# Nanobody design against a clostridial 2Fe-2S ferredoxin-type domain

The target was a 2Fe-2S ferredoxin-type domain-containing protein from Clostridia.

Target sequence: MKMSFIPGTDVVVQENQTVLQAALDNGMHIQHTCNGQGSCGTCKVRILGDENQRVSQSEKQLLSEHDIKMGYRLACQVQCNDNMEVHPQH

Starting nanobody, numbered sequentially along the chain: QVQLVETGGGLVQPGGSLKLSCAASGSISDIDVYGWYRQAPGKQRELVATMLDDYPDYSEDSVKGRFTISRDNAKNTVYLQMNSLKPEDTAVYYCNARRVDEYITYYWGQGTQVTVSS

The two are predicted to dock like this:
Amino acid sequence: MKMSFIPGTDVVVQENQTVLQAALDNGMHIQHTCNGQGSCGTCKVRILGDENQRVSQSEKQLLSEHDIKMGYRLACQVQCNDNMEVHPQH
Amino acid sequence: QVQLVETGGGLVQPGGSLKLSCAASGSISDIDVYGWYRQAPGKQRELVATMLDDYPDYSEDSVKGRFTISRDNAKNTVYLQMNSLKPEDTAVYYCNARRVDEYITYYWGQGTQVTVSS
């Protein structure tokens, strides 16, 4: 299973990893003030390829409805999908 | 429910051009992200370009400067203008749309074949 960071590189990931976990394991930077607990919203990234995943309650509370429609997610709340594209914010 | 129908594929010589169309119908008023993907024989499907609202959002490095995504809202159609085509661009091209409901739902067209060969 392959996931892409933009800008960046393709990485091999597992289906049960979060996007945040995969990023950290591969040396990519995503803010994670709450250490992936879903309480802070600092792990906000733009994601393409997040099909068949639910929007978590944390995401509904921390992200606007507009952000979610535009593809913004919390990296700690999204599991890796094959061919997923992740656009980290700096 | 959303339907996507791709047209415009075909056989073209290297250096040629094609314009793909993706006609969207159904409950499409709340779709903000459209994209083009491609899959070559024996390879994984890959993202080619996305459009966020009415603006190009992303293009894969291998197609930057050659492929342009655009949209005609009056016709509910998304386009992929492909210029300077190379044999490596040979693939089935799929249109895609993203909707937010209880689940994130992606809709896919059936694909259109693009073949770049002498």

All structures and effects on binding described here were computed predictions, not measurements.

## CDR3 and the target surface around D50

In the first step, the binder was altered by Y103I+T105K+Y106E, and its predicted grip on the target tightened. Y103 had lain against target N52, Q53 and R54 and hydrogen-bonded to R54, whereas isoleucine retained only the packing with N52 and R54. K105 formed a hydrogen bond to target N52, where threonine had made no lasting contact. E106 kept the tyrosine's hydrogen bond to the target G49 backbone, but gave up its packing and its bond to D50, and placed a negative charge near D50 and E51.

These local changes did not obviously amount to a gain, but the binder framework also engaged: Y37 hydrogen-bonded to target R46, Q44 to the target F5 backbone, and R45 formed a salt bridge with target E85. The broader interface may explain the result, although this step could not credit any single mutation. The variant became the parent, the design on which subsequent mutations were made.

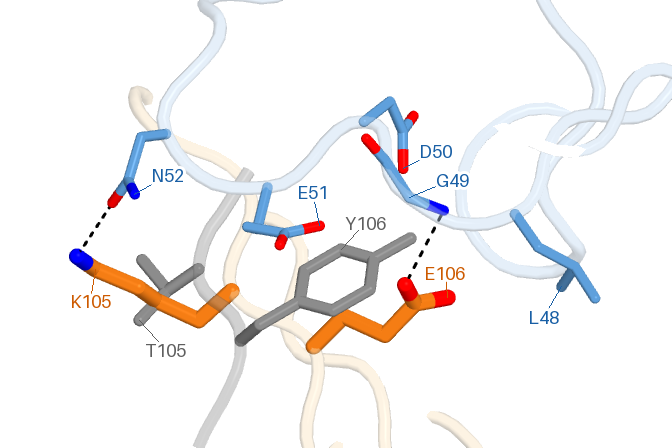
Y106E and T105K beside target G49, D50, E51 and N52, with old side chains in gray, new ones in orange and target residues in blue. Throughout, dashed lines are the polar contacts of just the one model drawn; the text follows the consensus of the predictions, so the two can differ.

In the modelled complex, the R98S variant bound far less favorably than the parent. The binder's R98 had formed a salt bridge with target D50, hydrogen-bonded to the backbone of I68 and K69, and rested against G71, despite the like charge of target R73 nearby. Serine has neither the reach nor the charge to join these sites, and the variant could not be placed on the target with confidence.

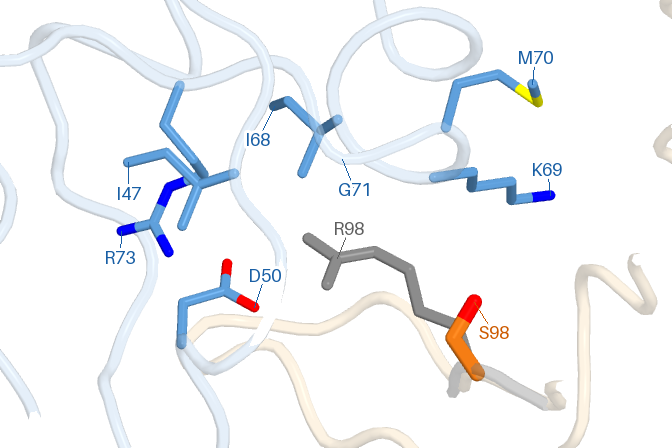
R98S, with the variant superimposed on the parent's pose, near target D50, I68, K69, G71 and R73.

R98P was predicted to weaken binding severely. Proline offers no side-chain donor for the target backbone and no charge for D50, and it may also have strained the base of CDR3. As with serine, no reliable binding arrangement emerged, which suggested that the loss of arginine was the shared cause.

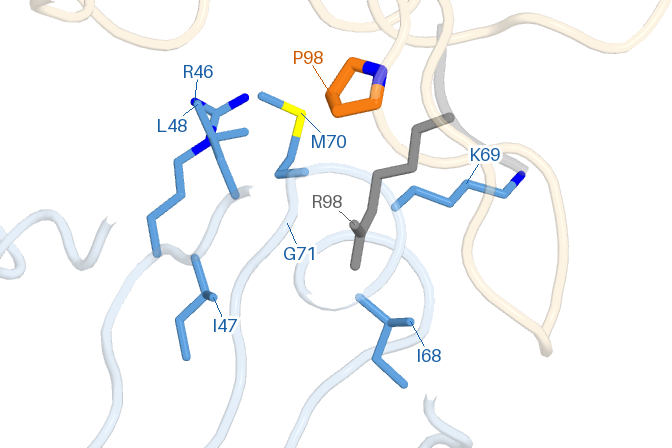
R98P near target I47, I68, K69, M70 and G71.

For R98A+I103Y+E106Y, computed affinity fell sharply, and the binding geometry was again uncertain. This combination restored the starting tyrosines at binder positions 103 and 106 while reducing residue 98 to a methyl side chain. Because the starting design had carried both tyrosines and still formed a defined interface, the missing arginine was the likeliest explanation. The parent was retained.

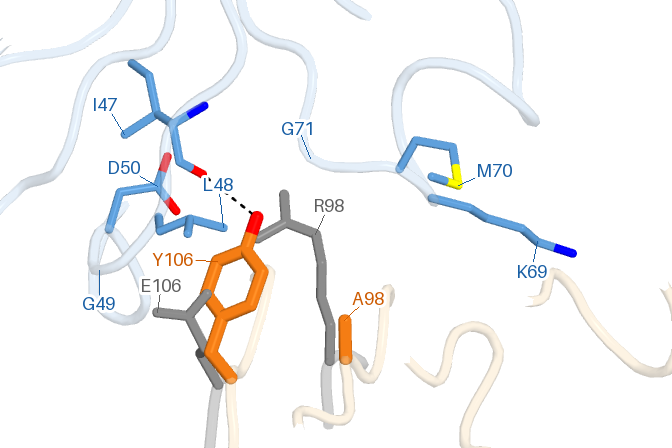
E106Y and R98A near target G49, D50, K69, M70 and G71.

## The patch around target K69 and the neighboring loops

Computationally, the binder carrying V33E+D53Q+K105R bound much less well than the parent. In CDR1, V33 had packed against target K69 and M70; glutamate still touched M70 but formed a salt bridge with R46. In CDR2, D53Q removed a salt bridge to target K69, while in CDR3, R105 did not maintain the lysine's bond to N52. Binder T50 also lost contact with M70. The new ion pair apparently could not compensate for the contacts surrendered, but the individual costs were not separated.

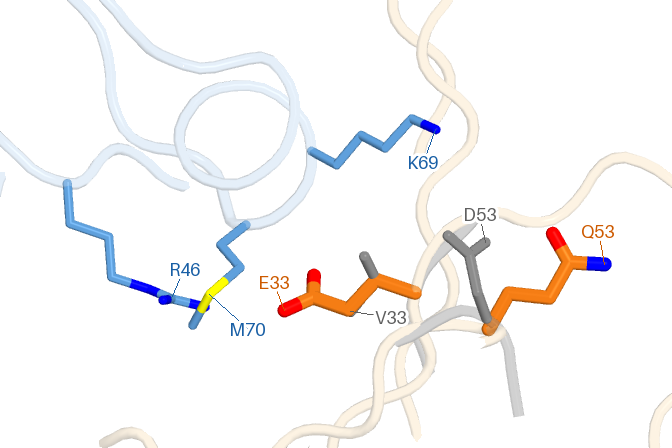
V33E and D53Q with target R46, K69 and M70.

The next step introduced D32R+D57P+I104V, which greatly loosened the predicted grip and left no dependable model of the complex. Binder D32 had paired with target K69, so arginine substituted a potentially repulsive charge. Proline removed the side chain through which binder D57 had hydrogen-bonded to target H66. I104 had packed against target D50, E51, V55 and R73, with its backbone bonded to that of N52 and Q53; valine could in principle keep those bonds but would fill less space. Any of these mutations could have contributed.

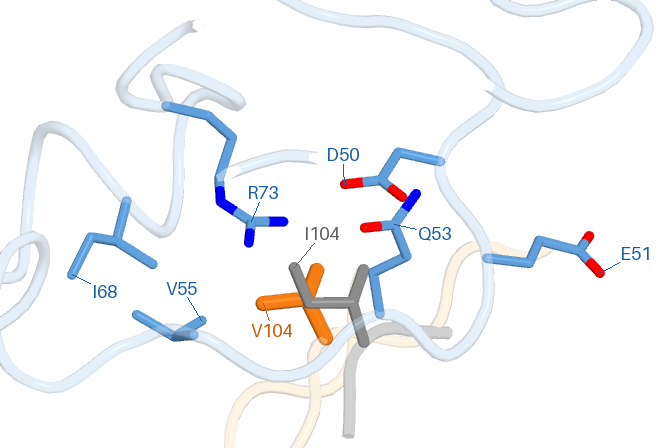
I104V among target D50, E51, Q53, V55, I68 and R73.

When modelled with the target, the I28V variant bound about as favorably as the parent. Neither side chain at this CDR1 position made persistent contact with the target, so removing a methyl group presumably mattered little. Binder D57 ceased to pack against target H66, without evident cost. The mutation was not carried forward.

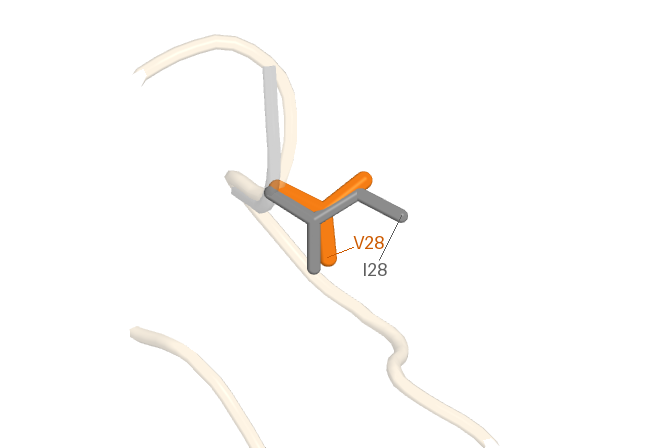
I28V, with no target residue close enough to be drawn.

K105Y was expected to leave binding essentially unchanged. Tyrosine lost the lysine's hydrogen bond to target N52 and found no steady partner, while binder E102 gained a backbone hydrogen bond with target V55. The bond to N52 therefore appeared dispensable, or at least replaceable. The parent kept K105.

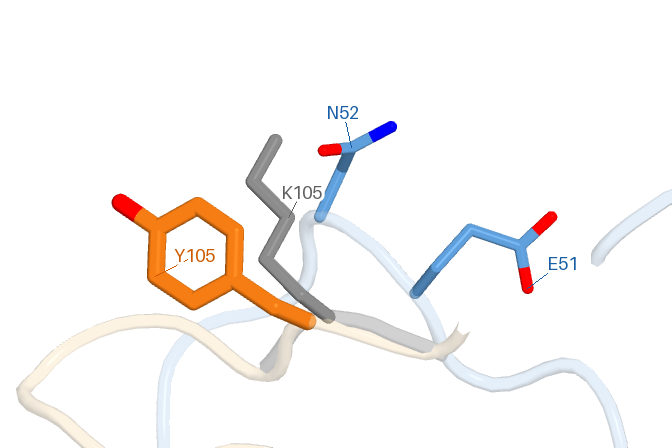
K105Y beside target E51 and N52.

With L52F, predicted affinity rose relative to the parent. Leucine at this CDR2 position had contacted target H66 and K69, and phenylalanine preserved those contacts while extending to M70. A broad aromatic ring suits a surface formed by histidine, methionine and the aliphatic part of lysine, so fuller packing probably accounted for the gain. Binder D57 again lost its packing with H66. This variant became the new parent.

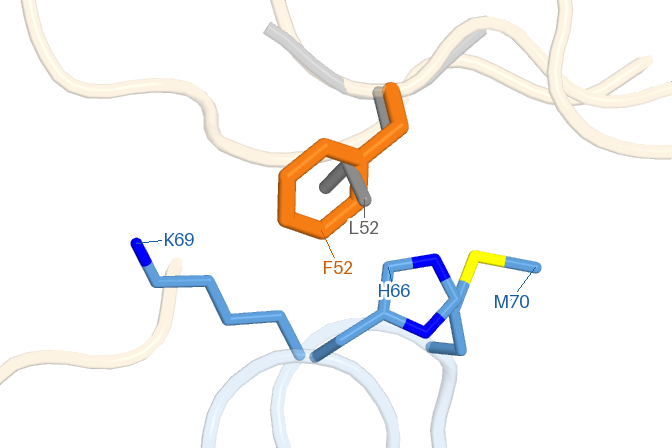
L52F against target H66, K69 and M70.

## Binder positions 106 and 98

The binder carrying E106K was computed to bind far more poorly than the parent. Glutamate had hydrogen-bonded to the target G49 backbone while lying close to the acidic D50 and E51, so a positive charge might have seemed a better match. Yet the lysine variant adopted no credible pose. The parent's contacts did not explain this result, which showed that neighboring charges alone were a poor guide here.

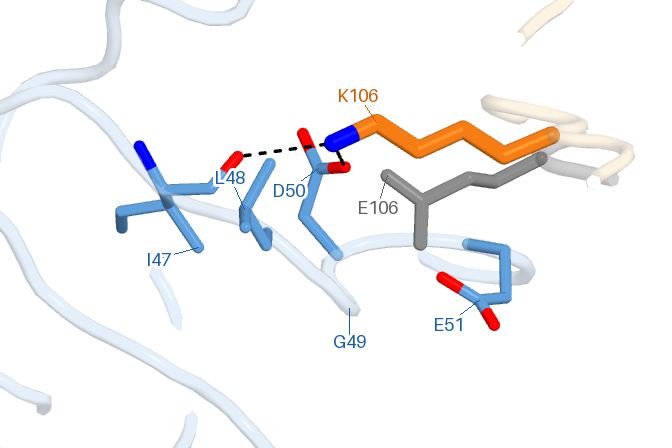
E106K near target L48, G49, D50 and E51.

The binder was then altered by E106Y alone, and its modelled hold on the target weakened, though less drastically. Tyrosine kept the bond to the G49 backbone and recovered both its packing along target G49, D50 and E51 and its hydrogen bond to D50. However, the binder shifted. Its L47 and I103 gained contacts with target L48 and Q53, respectively, but V33 left target K69, and Y37 lost target R46 and L48. Glutamate may thus have been preferred because it allowed a better seating of the whole nanobody, and it was retained.

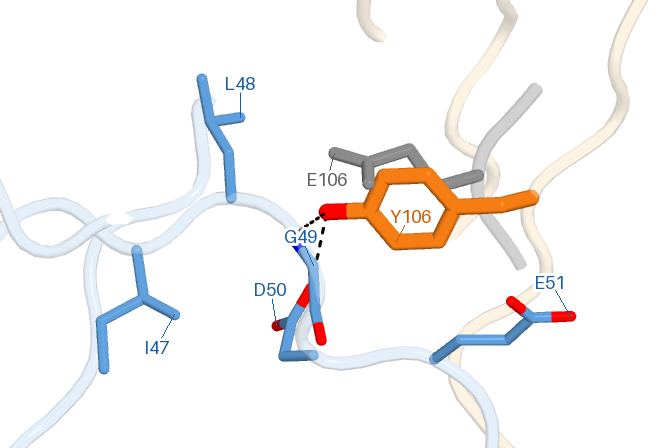
E106Y near target L48, G49, D50 and E51.

In the predicted complex, V33G+R98W+E106Y bound much less favorably than the parent. Glycine gave up the valine's packing against target K69 and M70. Tryptophan kept a hydrogen bond to the K69 backbone but, being uncharged, could not preserve the salt bridge to D50. Y106 again bonded to target G49 and D50, and again the pose moved, with binder Y37 and Q44 losing their hydrogen bonds. New contacts from binder D57, Y58 and E102 did not make up the difference. The penalty exceeded that of E106Y alone, implicating one or both of the other mutations.

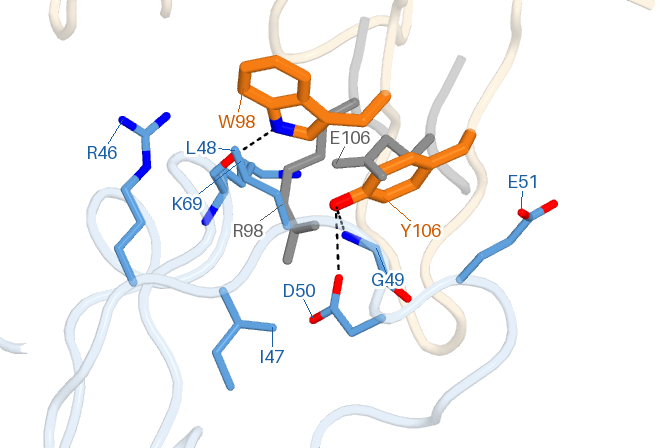
E106Y and R98W near target L48, G49, D50, E51 and K69.

The prediction for D32E+F52Y+R98K was a clear weakening of binding. E32 conserved the salt bridge to target K69, and Y52 conserved the packing on H66, K69 and M70. K98 still paired with target D50 and touched G71, but it hydrogen-bonded to the backbone of I47 instead of I68 and K69. Lysine lacks arginine's broad, planar array of donors, so this was the most plausible source of the loss, although it was not tested alone.

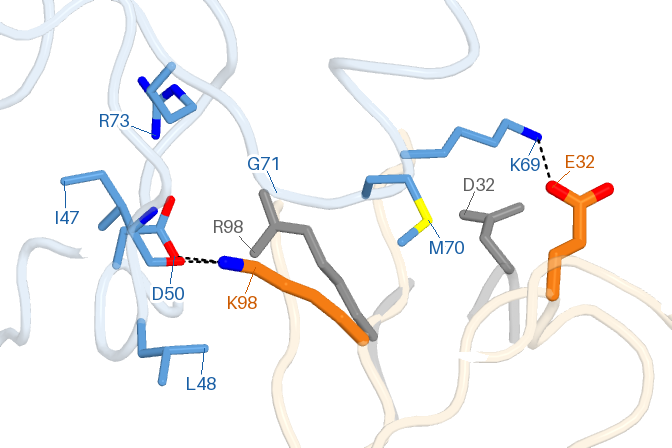
R98K and D32E near target I47, D50, K69, M70 and G71.

With R98V, calculated affinity dropped steeply. Valine only grazed target K69 and reproduced none of the arginine's polar interactions. Binder F52 also lost target M70 and V100 lost I68, while I103 and I104 gained packing with Q53 and R73. This single mutation suggested that R98 helped hold neighboring residues against the target, in addition to making its own contacts. The parent remained unchanged.

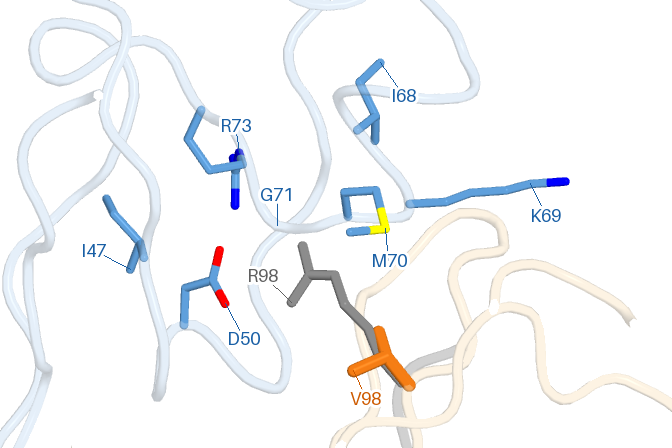
R98V near target D50, I68, K69, G71 and R73.

## CDR2 and the surface around target M70

By computation, D32G+F52D+E102D bound very unfavorably compared with the parent. Glycine removed the salt bridge from binder position 32 to target K69. D52 formed its own salt bridge with that lysine, but abandoned the ring's contacts with H66 and M70. In CDR3, where E102 had only brushed target R54, aspartate gained a salt bridge to K60 and a backbone bond with V55. Binder L47 also reached target R46. The result was consistent with a need for nonpolar bulk at position 52, without isolating that effect.

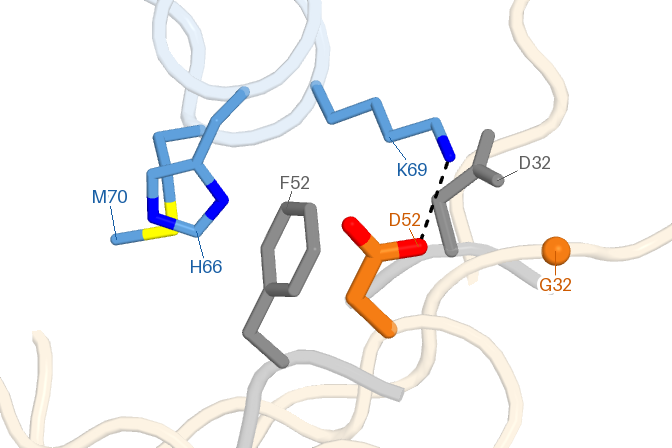
F52D and D32G beside target H66, K69 and M70.

Y58E strengthened the binder's predicted hold on the target. In the parent, this CDR2 tyrosine had no stable target contact. Glutamate formed a salt bridge with target R46, hydrogen-bonded to Y72, and packed against M70, Y72 and H90. A carboxylate is well suited to an arginine and a tyrosine hydroxyl, and it probably helped by engaging them without sacrificing an existing contact. The mutation was kept.

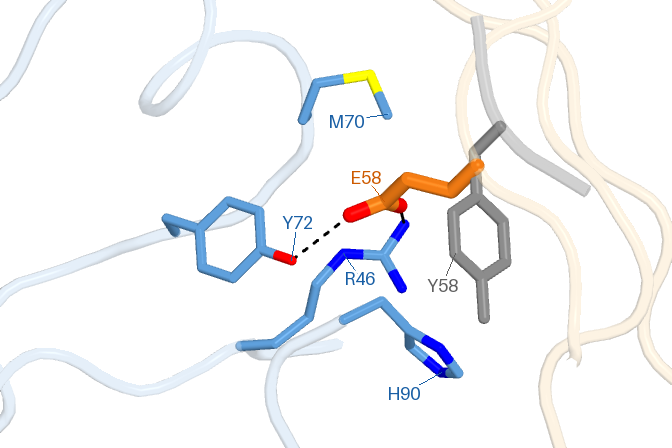
Y58E with target R46, M70, Y72 and H90.

## What the target asked of a binder

The best design carried L52F+Y58E+Y103I+T105K+Y106E. Its interface was modelled with confidence, and it was predicted to bind far better than the starting nanobody.

Final sequence: QVQLVETGGGLVQPGGSLKLSCAASGSISDIDVYGWYRQAPGKQRELVATMFDDYPDESEDSVKGRFTISRDNAKNTVYLQMNSLKPEDTAVYYCNARRVDEIIKEYWGQGTQVTVSS

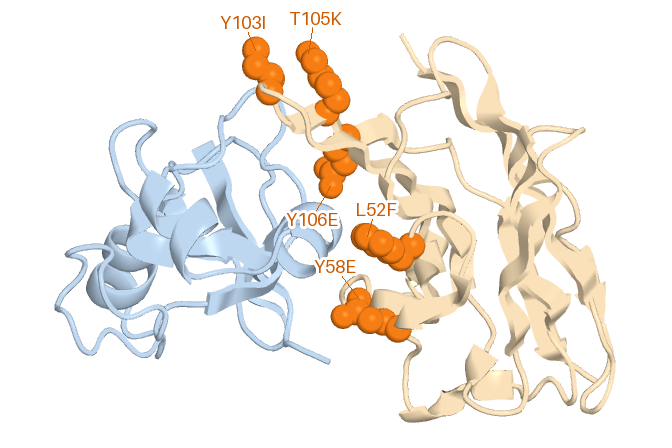
The final complex, with the target in pale blue, the binder in pale orange and side chains that differ from the start as orange spheres.

Above all, the predictions favored arginine at binder position 98, linking target D50 to the backbone of I68 and K69. Every variant that replaced it fared worse, including the one containing lysine. They also favored phenylalanine at position 52, against target H66, K69 and M70, and glutamate at 58, facing R46 and Y72. At 106, glutamate was preferred to both tyrosine and lysine despite its acidic neighbors.

Less direct evidence supported an acidic residue at binder position 32 and a nonpolar one at 33, both beside target K69, and I104 against target V55. The better designs also engaged the target through framework residues Y37, Q44 and R45. Positions 28 and 105 each tolerated the substitution tested there alone. The changes to avoid, according to these predictions, were replacing R98, placing lysine at 106, and gaining local salt bridges or packing at the expense of the contacts around target K69 and M70 or those made by the framework.